# Designing a minibinder against the USG-1 protein homolog

The target is the USG-1 protein homolog (usg) from Azotobacter vinelandii.

Target sequence: MSPAIDIAIVGATGTVGAAIVEILEERDFPVGQLHLLASPASAGKSVSFKGRNLRVKSIEAFDFAQVRLVFFAAGQAVTRQYASQARAAGCMLVDLSGALPLQQAPRVVAEVNPQVLEKLEAPCQVTSPASQVVALALALAPLRPLVRWRHLGVTACLPVSSLGREGVAELARQTTELLNGRPPKPRFFDRQIAFNLLGRVGDSDTAGHTGLERRLVEESRQVLDAPELKISVTCLMAPVFFGDSLSLAVQASQAIDPSAVRAALERAPGLELIEPDDCPTVIGDAVGQDVAYVGRVRTGVDDACELDLWIASDNVRKGSALNAVQLAELLIKQGR

Starting binder, the first baseline: SEDQVWELFYYALRIWFIAMLKMRRGDKEGAIKKLERAKKFFEEIKRLNPDDPEIKELVKKIDELIEEVKRGDPNALEKVEELLTELFEILYELMES

Backbone model:
Amino acid sequence: MSPAIDIAIVGATGTVGAAIVEILEERDFPVGQLHLLASPASAGKSVSFKGRNLRVKSIEAFDFAQVRLVFFAAGQAVTRQYASQARAAGCMLVDLSGALPLQQAPRVVAEVNPQVLEKLEAPCQVTSPASQVVALALALAPLRPLVRWRHLGVTACLPVSSLGREGVAELARQTTELLNGRPPKPRFFDRQIAFNLLGRVGDSDTAGHTGLERRLVEESRQVLDAPELKISVTCLMAPVFFGDSLSLAVQASQAIDPSAVRAALERAPGLELIEPDDCPTVIGDAVGQDVAYVGRVRTGVDDACELDLWIASDNVRKGSALNAVQLAELLIKQGR
Amino acid sequence: SEDQVWELFYYALRIWFIAMLKMRRGDKEGAIKKLERAKKFFEEIKRLNPDDPEIKELVKKIDELIEEVKRGDPNALEKVEELLTELFEILYELMES
């Protein structure tokens, strides 16, 4: 019963953009005209949607007055370059890059803080946060009423797909080189990623933190409505093609009741609690799924005020494209 | 182009992992849909590389595998997993050319 809405997808040929197209079809989103936008180099490609082939257009010549909703699923530079034009044309924006300021385009996870969308002034700008923030927020939001948090420790194991096609291609190539008895030649990474771990993703600032680590801190505080929460983040690159894996350590002011925690997680939307004697994995559980998976829920070895848990989530689907489409669905339901 | 072949391979690889997960969970209908989608990407790779006998043979194996999954062959999942090695070998050859 929702009226059809004309949509543009910026970055439609990238991994996340392609997943948005797929999810719009799967969920029978009320799509009017669908405009697929990319760089001039990618223009002219064909993408299937509802049995039709749609031609990818260059973003450079696109008139945003043609659409009511824009997904920005390309890099931050592209969002910075075109977001003002889209907003000036009256478009709602769902940004996945994180380029727009937190005050201007708040970070929203559909199952966690959807009420934020109700207060946006038109034309609405919203950000689907980093995929790791989507995952951690789904697990931690149900626990917010149970304990007073003092500190959150995050170790995020990122898949090479978080860096796009080039990261995936390089892991595949280095793996093949090594298995064929050849020395790997790093091209995209500055060293071997196959059969290895890289304890930093991106360049560090003068205090030793990467931009992504700072982003996870800022976005987690906003999504969890926890501006005072102290958060420590380490992002590492794992030799994994798809899926985020996160280790979370929560320090509370009071002893944590593990049975209350498990009960809250079992009821949590967007989340599946794995059996107590198992651990979720990205390849075995999460890739291609609409929920994040949580397991290994336990208190600290020597500290009843600590809670430790593990998350596996699809960085492309639930962590990015699906959350973005869910935000658009919520905006449409509000009559926006 | 080589960039076009890489893009097609990227999507096919992701879809292949999803198909394997669906098979492990008993979602045969979902797995078939994903394998058929992956096949389309490999058919395009074949069109761009018509002289490569390994790509041609891979597409045939994918066809046979889809039919085995449809029939409920108890060994189909193992064969899907084994074909993953061939997918990486094809990638290696494409990187060299």

All structures and binding outcomes described here are predicted by computation, and none has been measured.

## 1. L21R and R25Q

On the binder's first helix, L21 rests against target G284, D285 and Q289, while R25 makes a salt bridge with target D285 and a hydrogen bond to Y293. What do L21R and R25Q do together?

Result: The mutant ranks lower and is dropped. R21 adds hydrogen bonds to the target backbone at D285 and V287, but Q25 only grazes target G284. Losing the R25 interactions may outweigh the gain.

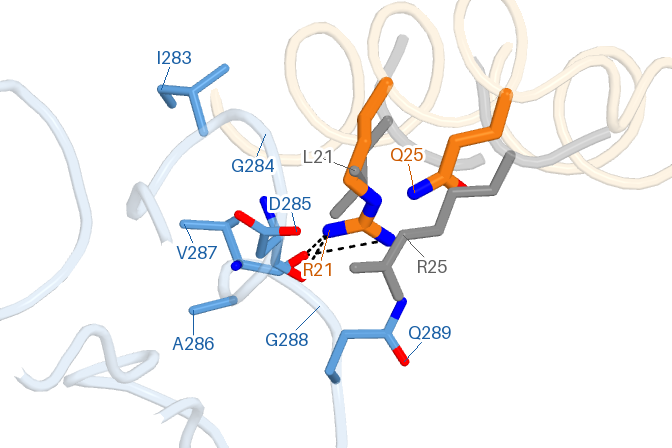
L21R and R25Q near target G284, D285 and V287, with old side chains gray, new ones orange and target residues blue. Each close-up shows one of several predicted models, with close polar atoms joined by dashes; only those that persist from model to model count as bonds in the text.

## 2. Y10I

Binder Y10 hydrogen-bonds to target T15 and lies against target R165, V168 and F242. How does Y10I fare?

Result: It probably ranks lower, so the baseline stays. Isoleucine keeps target R165 and V168 but loses T15 and F242, apparently lacking the ring's reach.

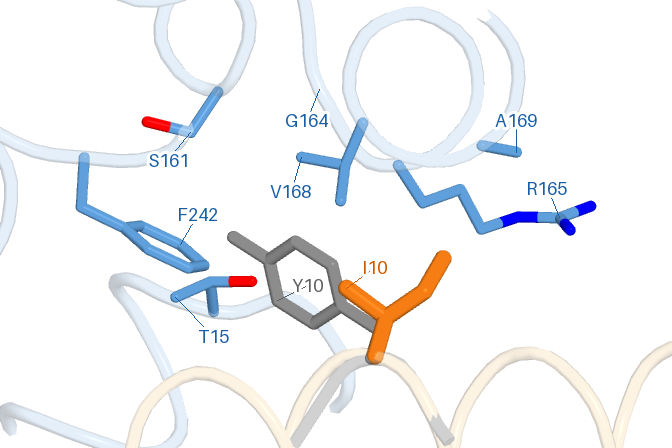
Y10I among target T15, R165, V168 and F242.

## 3. I15Y, M20F and F41I

Binder I15, M20 and F41 have no lasting contact with the target. What follows from I15Y, M20F and F41I?

Result: The rank is about the same, and none is kept. Y15 hydrogen-bonds to target E22, but binder F17 and I18 each lose some packing, which may cancel the benefit.

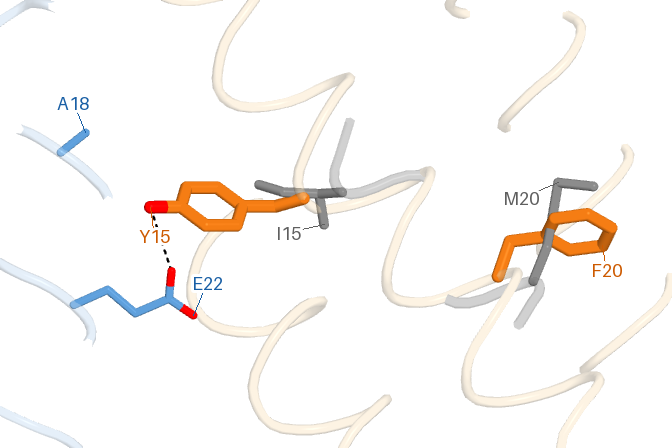
I15Y and M20F, shown with target A18 and E22.

## 4. W6L and L21R

Binder W6 leans on target A169, and binder L21 on the target loop around D285. What happens with W6L and L21R?

Result: This mutant ranks higher and becomes the baseline. L6 only brushes the target, while R21 keeps leucine's packing and hydrogen-bonds to target Y293 and the D285 backbone. Arginine plausibly suits the loop's exposed carbonyls, though neither change is tested alone.

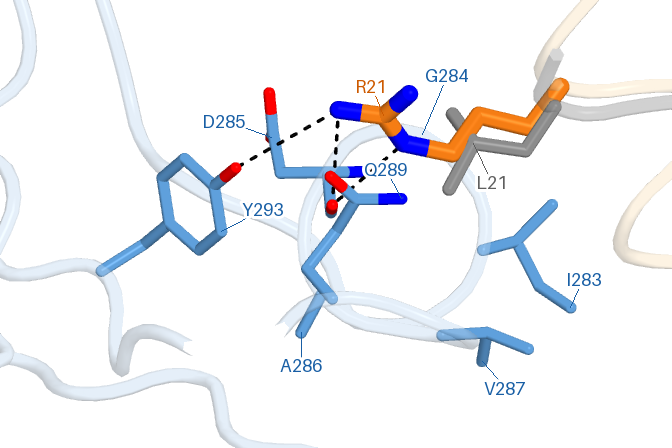
L21R beside target G284, D285, Q289 and Y293.

## 5. E7M

On the first helix, binder E7 forms a salt bridge with target K45 and lies along target R165. What is the effect of the uncharged E7M?

Result: The mutant ranks far lower and is discarded. No reliable bound arrangement is predicted, suggesting that this baseline depends on the salt bridge.

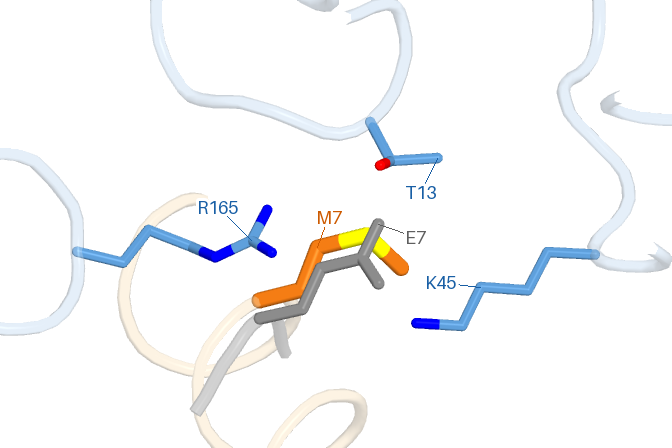
E7M with target T13, K45 and R165.

## 6. F88H

On the binder's fourth helix, F88 presses against target A172 and F241. Where does F88H rank?

Result: Far lower, so F88 stays. The binder cannot be placed with confidence, perhaps because a smaller, polar ring is a poor match for this nonpolar patch.

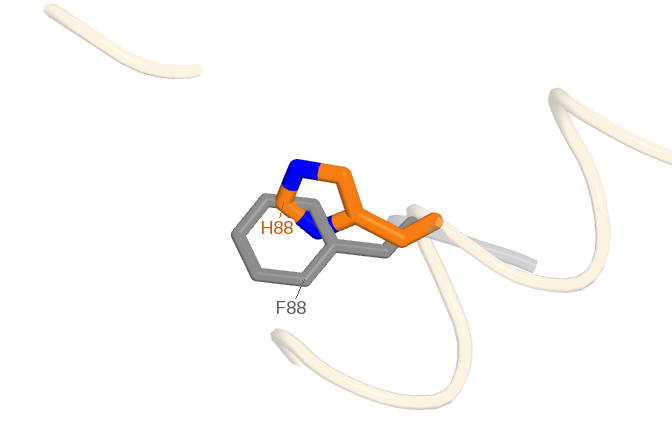
F88H, with the old binder overlaid on the new pose.

## 7. M20F and N49D

Neither M20, on the binder's first helix, nor its loop residue N49 steadily touches the target. Do M20F and N49D matter?

Result: The pair ranks lower and is set aside. F20 skims target I283, and some packing along target A169 to R173 is lost or rearranged. The contacts do not show which change is responsible.

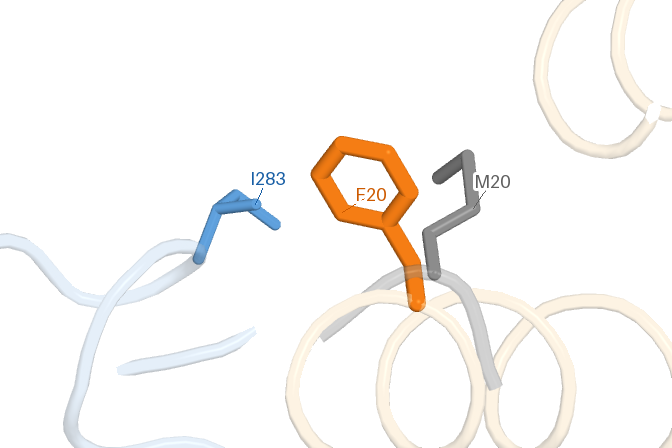
M20F near target I283.

## 8. L6M and T85W

Binder L6 lightly touches target R165, E166 and A169, while T85 on the fourth helix has no regular partner. What comes of L6M and T85W?

Result: The rank hardly moves, and the baseline stands. M6 settles against target E166 and A169, and W85 against target T176 and L179. Repulsion may offset this, since binder D3 now approaches target E166.

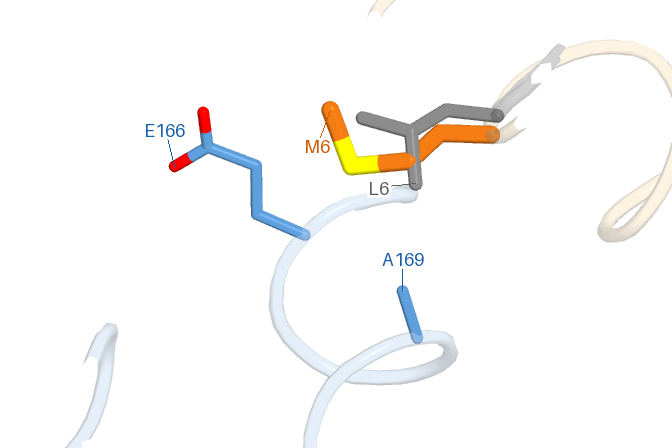
L6M beside target E166 and A169.

## 9. L91F

Binder L91, on the fourth helix, sits against target A169. How does L91F compare?

Result: It ranks higher and is carried forward. F91 covers both A169 and A172 of the target, whose small side chains likely leave a flat, nonpolar surface for the ring.

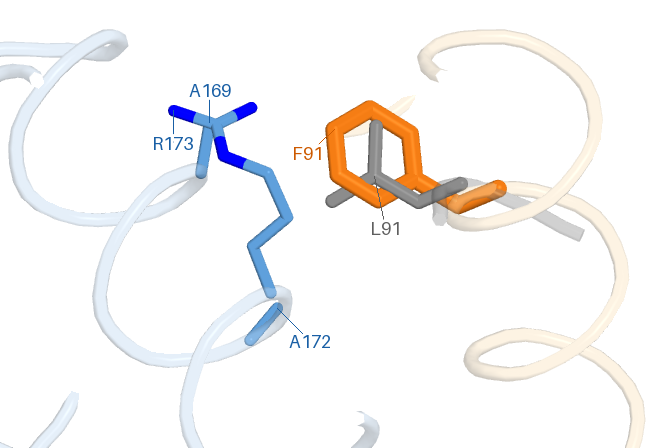
L91F with target A169, A172 and R173.

## 10. V5L and T85W

Binder V5 and T85 both lack a steady target contact. What do V5L and T85W bring?

Result: A slightly higher rank makes this the baseline. L5 remains out of contact, while W85 reaches target L179. That extra nonpolar packing may explain the gain, although V5L could contribute.

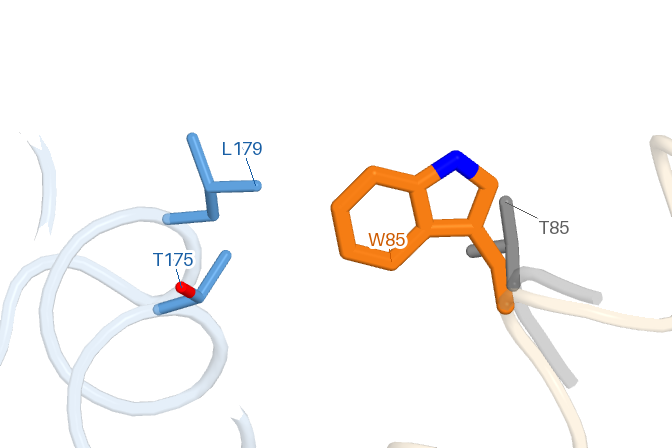
T85W near target T175 and L179.

## 11. E7M and D52N

Binder E7 still pairs with target K45 and touches R165, while the binder's loop residue D52 has no target partner. How does this baseline respond to E7M and D52N?

Result: The mutant ranks about level and is not adopted. M7 lies against target G14, T15 and R165. The fourth-helix packing added since mutant 5 may make the salt bridge dispensable.

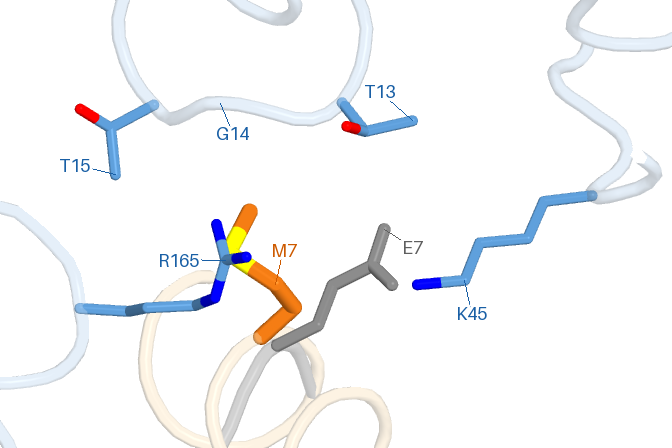
E7M among target G14, T15, K45 and R165.

## 12. Y11W and R24N

On the binder's first helix, Y11 meets target A18 and R24 just reaches target I283. What about Y11W with R24N?

Result: The rank is essentially unchanged, and neither is retained. W11 spans target A18 and A19, and N24 makes no stable contact. Both positions seem peripheral.

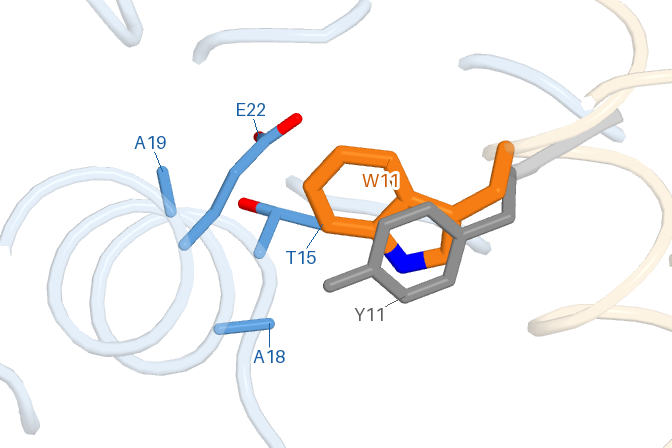
Y11W near target A18, A19 and E22.

## 13. L6M and R37E

Binder L6 grazes target R165, E166 and A169, and R37 on the second helix forms a salt bridge with target E22. Where do L6M and R37E lead?

Result: The mutant ranks higher, and both changes enter the baseline. E37 loses the bridge, but M6 packs against the residues leucine only grazed, and binder R21 gains a hydrogen bond to the backbone of target V287. Flexible methionine may fit better, but mutant 8 carries it without a gain, so the credit is uncertain.

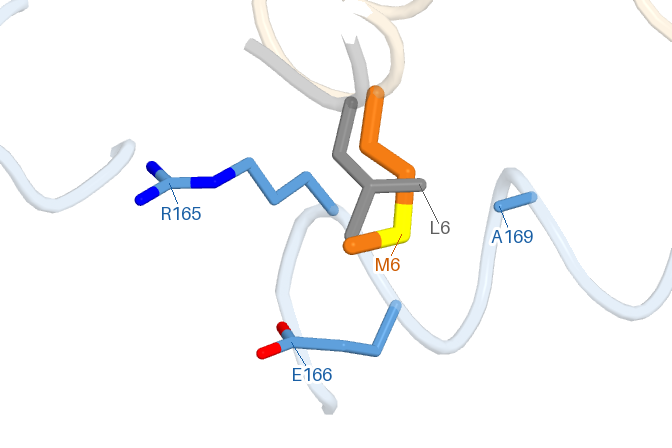
L6M beside target R165, E166 and A169.

## 14. E7M

Binder E7 retains its contacts with target K45 and R165. What does E7M alone do here?

Result: It ranks about the same, and E7 stays. M7 keeps the contact with target R165, while binder D3 takes over the bridge to target K45, which may compensate.

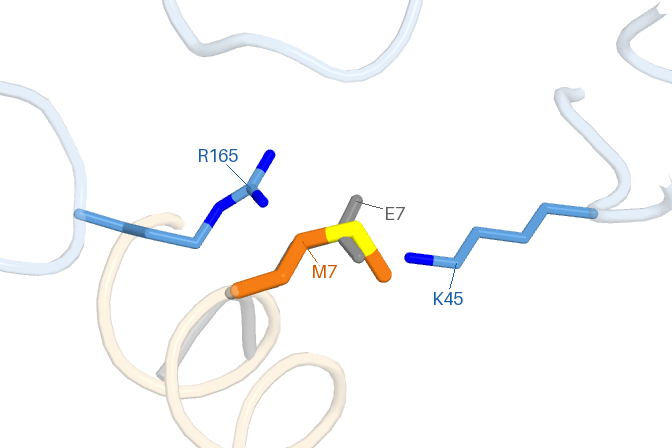
E7M with target K45 and R165.

## 15. Y10S and W85H

Binder Y10 nestles among target T15, R165, V168 and F242, and binder W85 covers target T176 and L179. How do Y10S and W85H fare?

Result: Together they rank lower, leaving the baseline in place. S10 hydrogen-bonds to target T15 and touches V168 but misses R165 and F242, while H85 loses steady contact. Reduced packing at either site could be the cause.

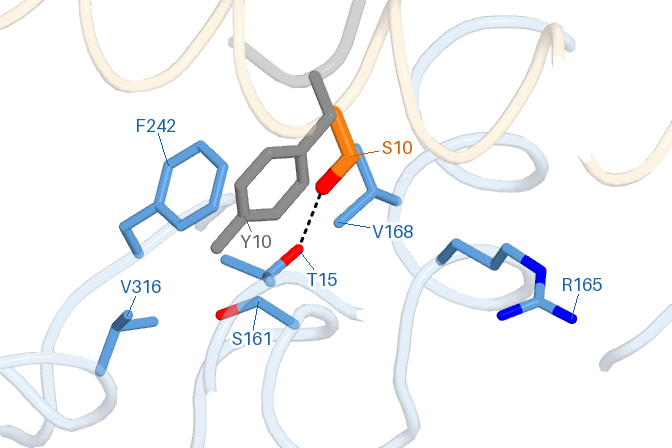
Y10S among target T15, R165, V168 and F242.

## 16. Y11R

Binder Y11 now only skims target G14, T15 and A18. Does Y11R shift the rank?

Result: Not appreciably, so Y11 remains. R11 forms a salt bridge with target E22, and binder E7 switches its bridge from target K45 to R165. As in mutant 3, engaging target E22 appears to add little.

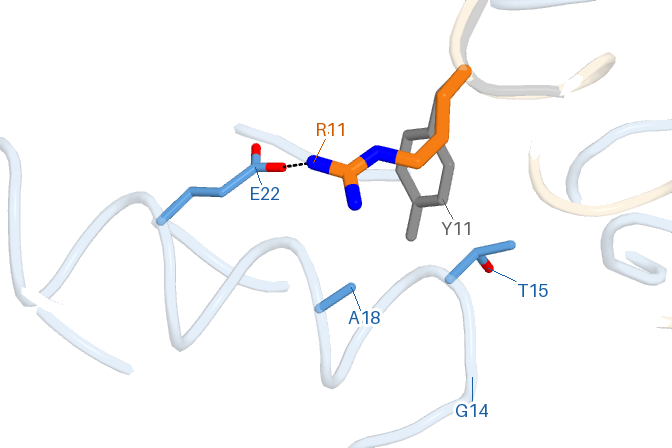
Y11R near target T15, A18 and E22.

## 17. E7M and D52N

In the baseline, binder E7 bridges to target K45 and rests on R165, and binder D52 has no target contact. What do E7M and D52N do in this setting?

Result: The mutant ranks on a par with the baseline, which is kept. M7 meets target G14, T15 and R165, and binder D3 again pairs with target K45, possibly replacing the lost charge.

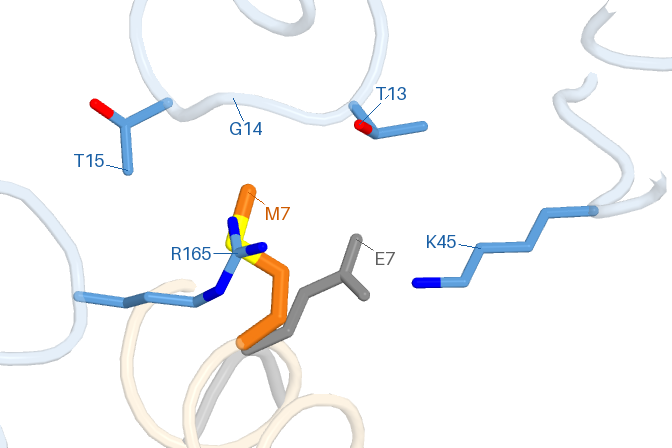
E7M with target G14, T15, K45 and R165.

## What this target wants from a binder

The best design is mutant 13, which ranks far higher than the start and has a confidently predicted interface. It carries V5L, W6M, L21R, R37E, T85W and L91F.

Final sequence: SEDQLMELFYYALRIWFIAMRKMRRGDKEGAIKKLEEAKKFFEEIKRLNPDDPEIKELVKKIDELIEEVKRGDPNALEKVEELLWELFEIFYELMES

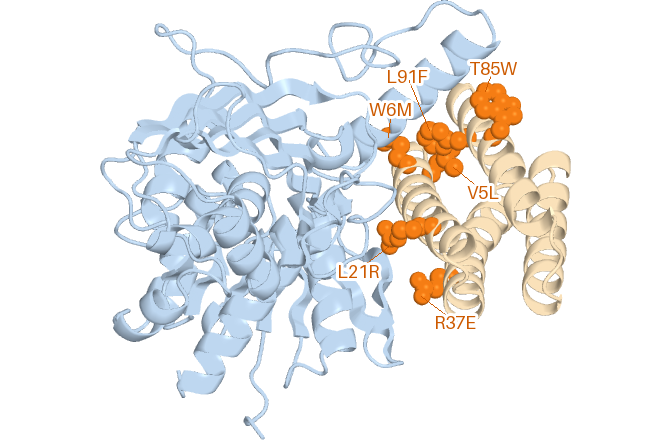
The final complex, with the target pale blue, the binder pale orange and side chains that differ from the start as orange spheres.

The predictions favor a nonpolar center built from the binder's first and fourth helices. Binder Y10, L13, F17 and F88 gather around target F241 and F242. Binder M6, F9, W85, F91 and Y92 cover the target helix from R165 to L179, and the clearest single gain comes from an aromatic ring at binder position 91.

Around that center, the predictions favor long, charged side chains. Binder R14 pairs with target D314, while binder R21 and R25 hold the target loop around D285 through backbone hydrogen bonds and a salt bridge. An acid at binder position 3 or 7 complements target K45 and R165, although E7 appears to matter less once packing elsewhere has grown.

The predictions argue against histidine at binder position 88 and, less firmly, against shrinking Y10 or removing the charge of R25. Contacts with target E22 seem optional, since adding them brings no evident gain and the best design does without them.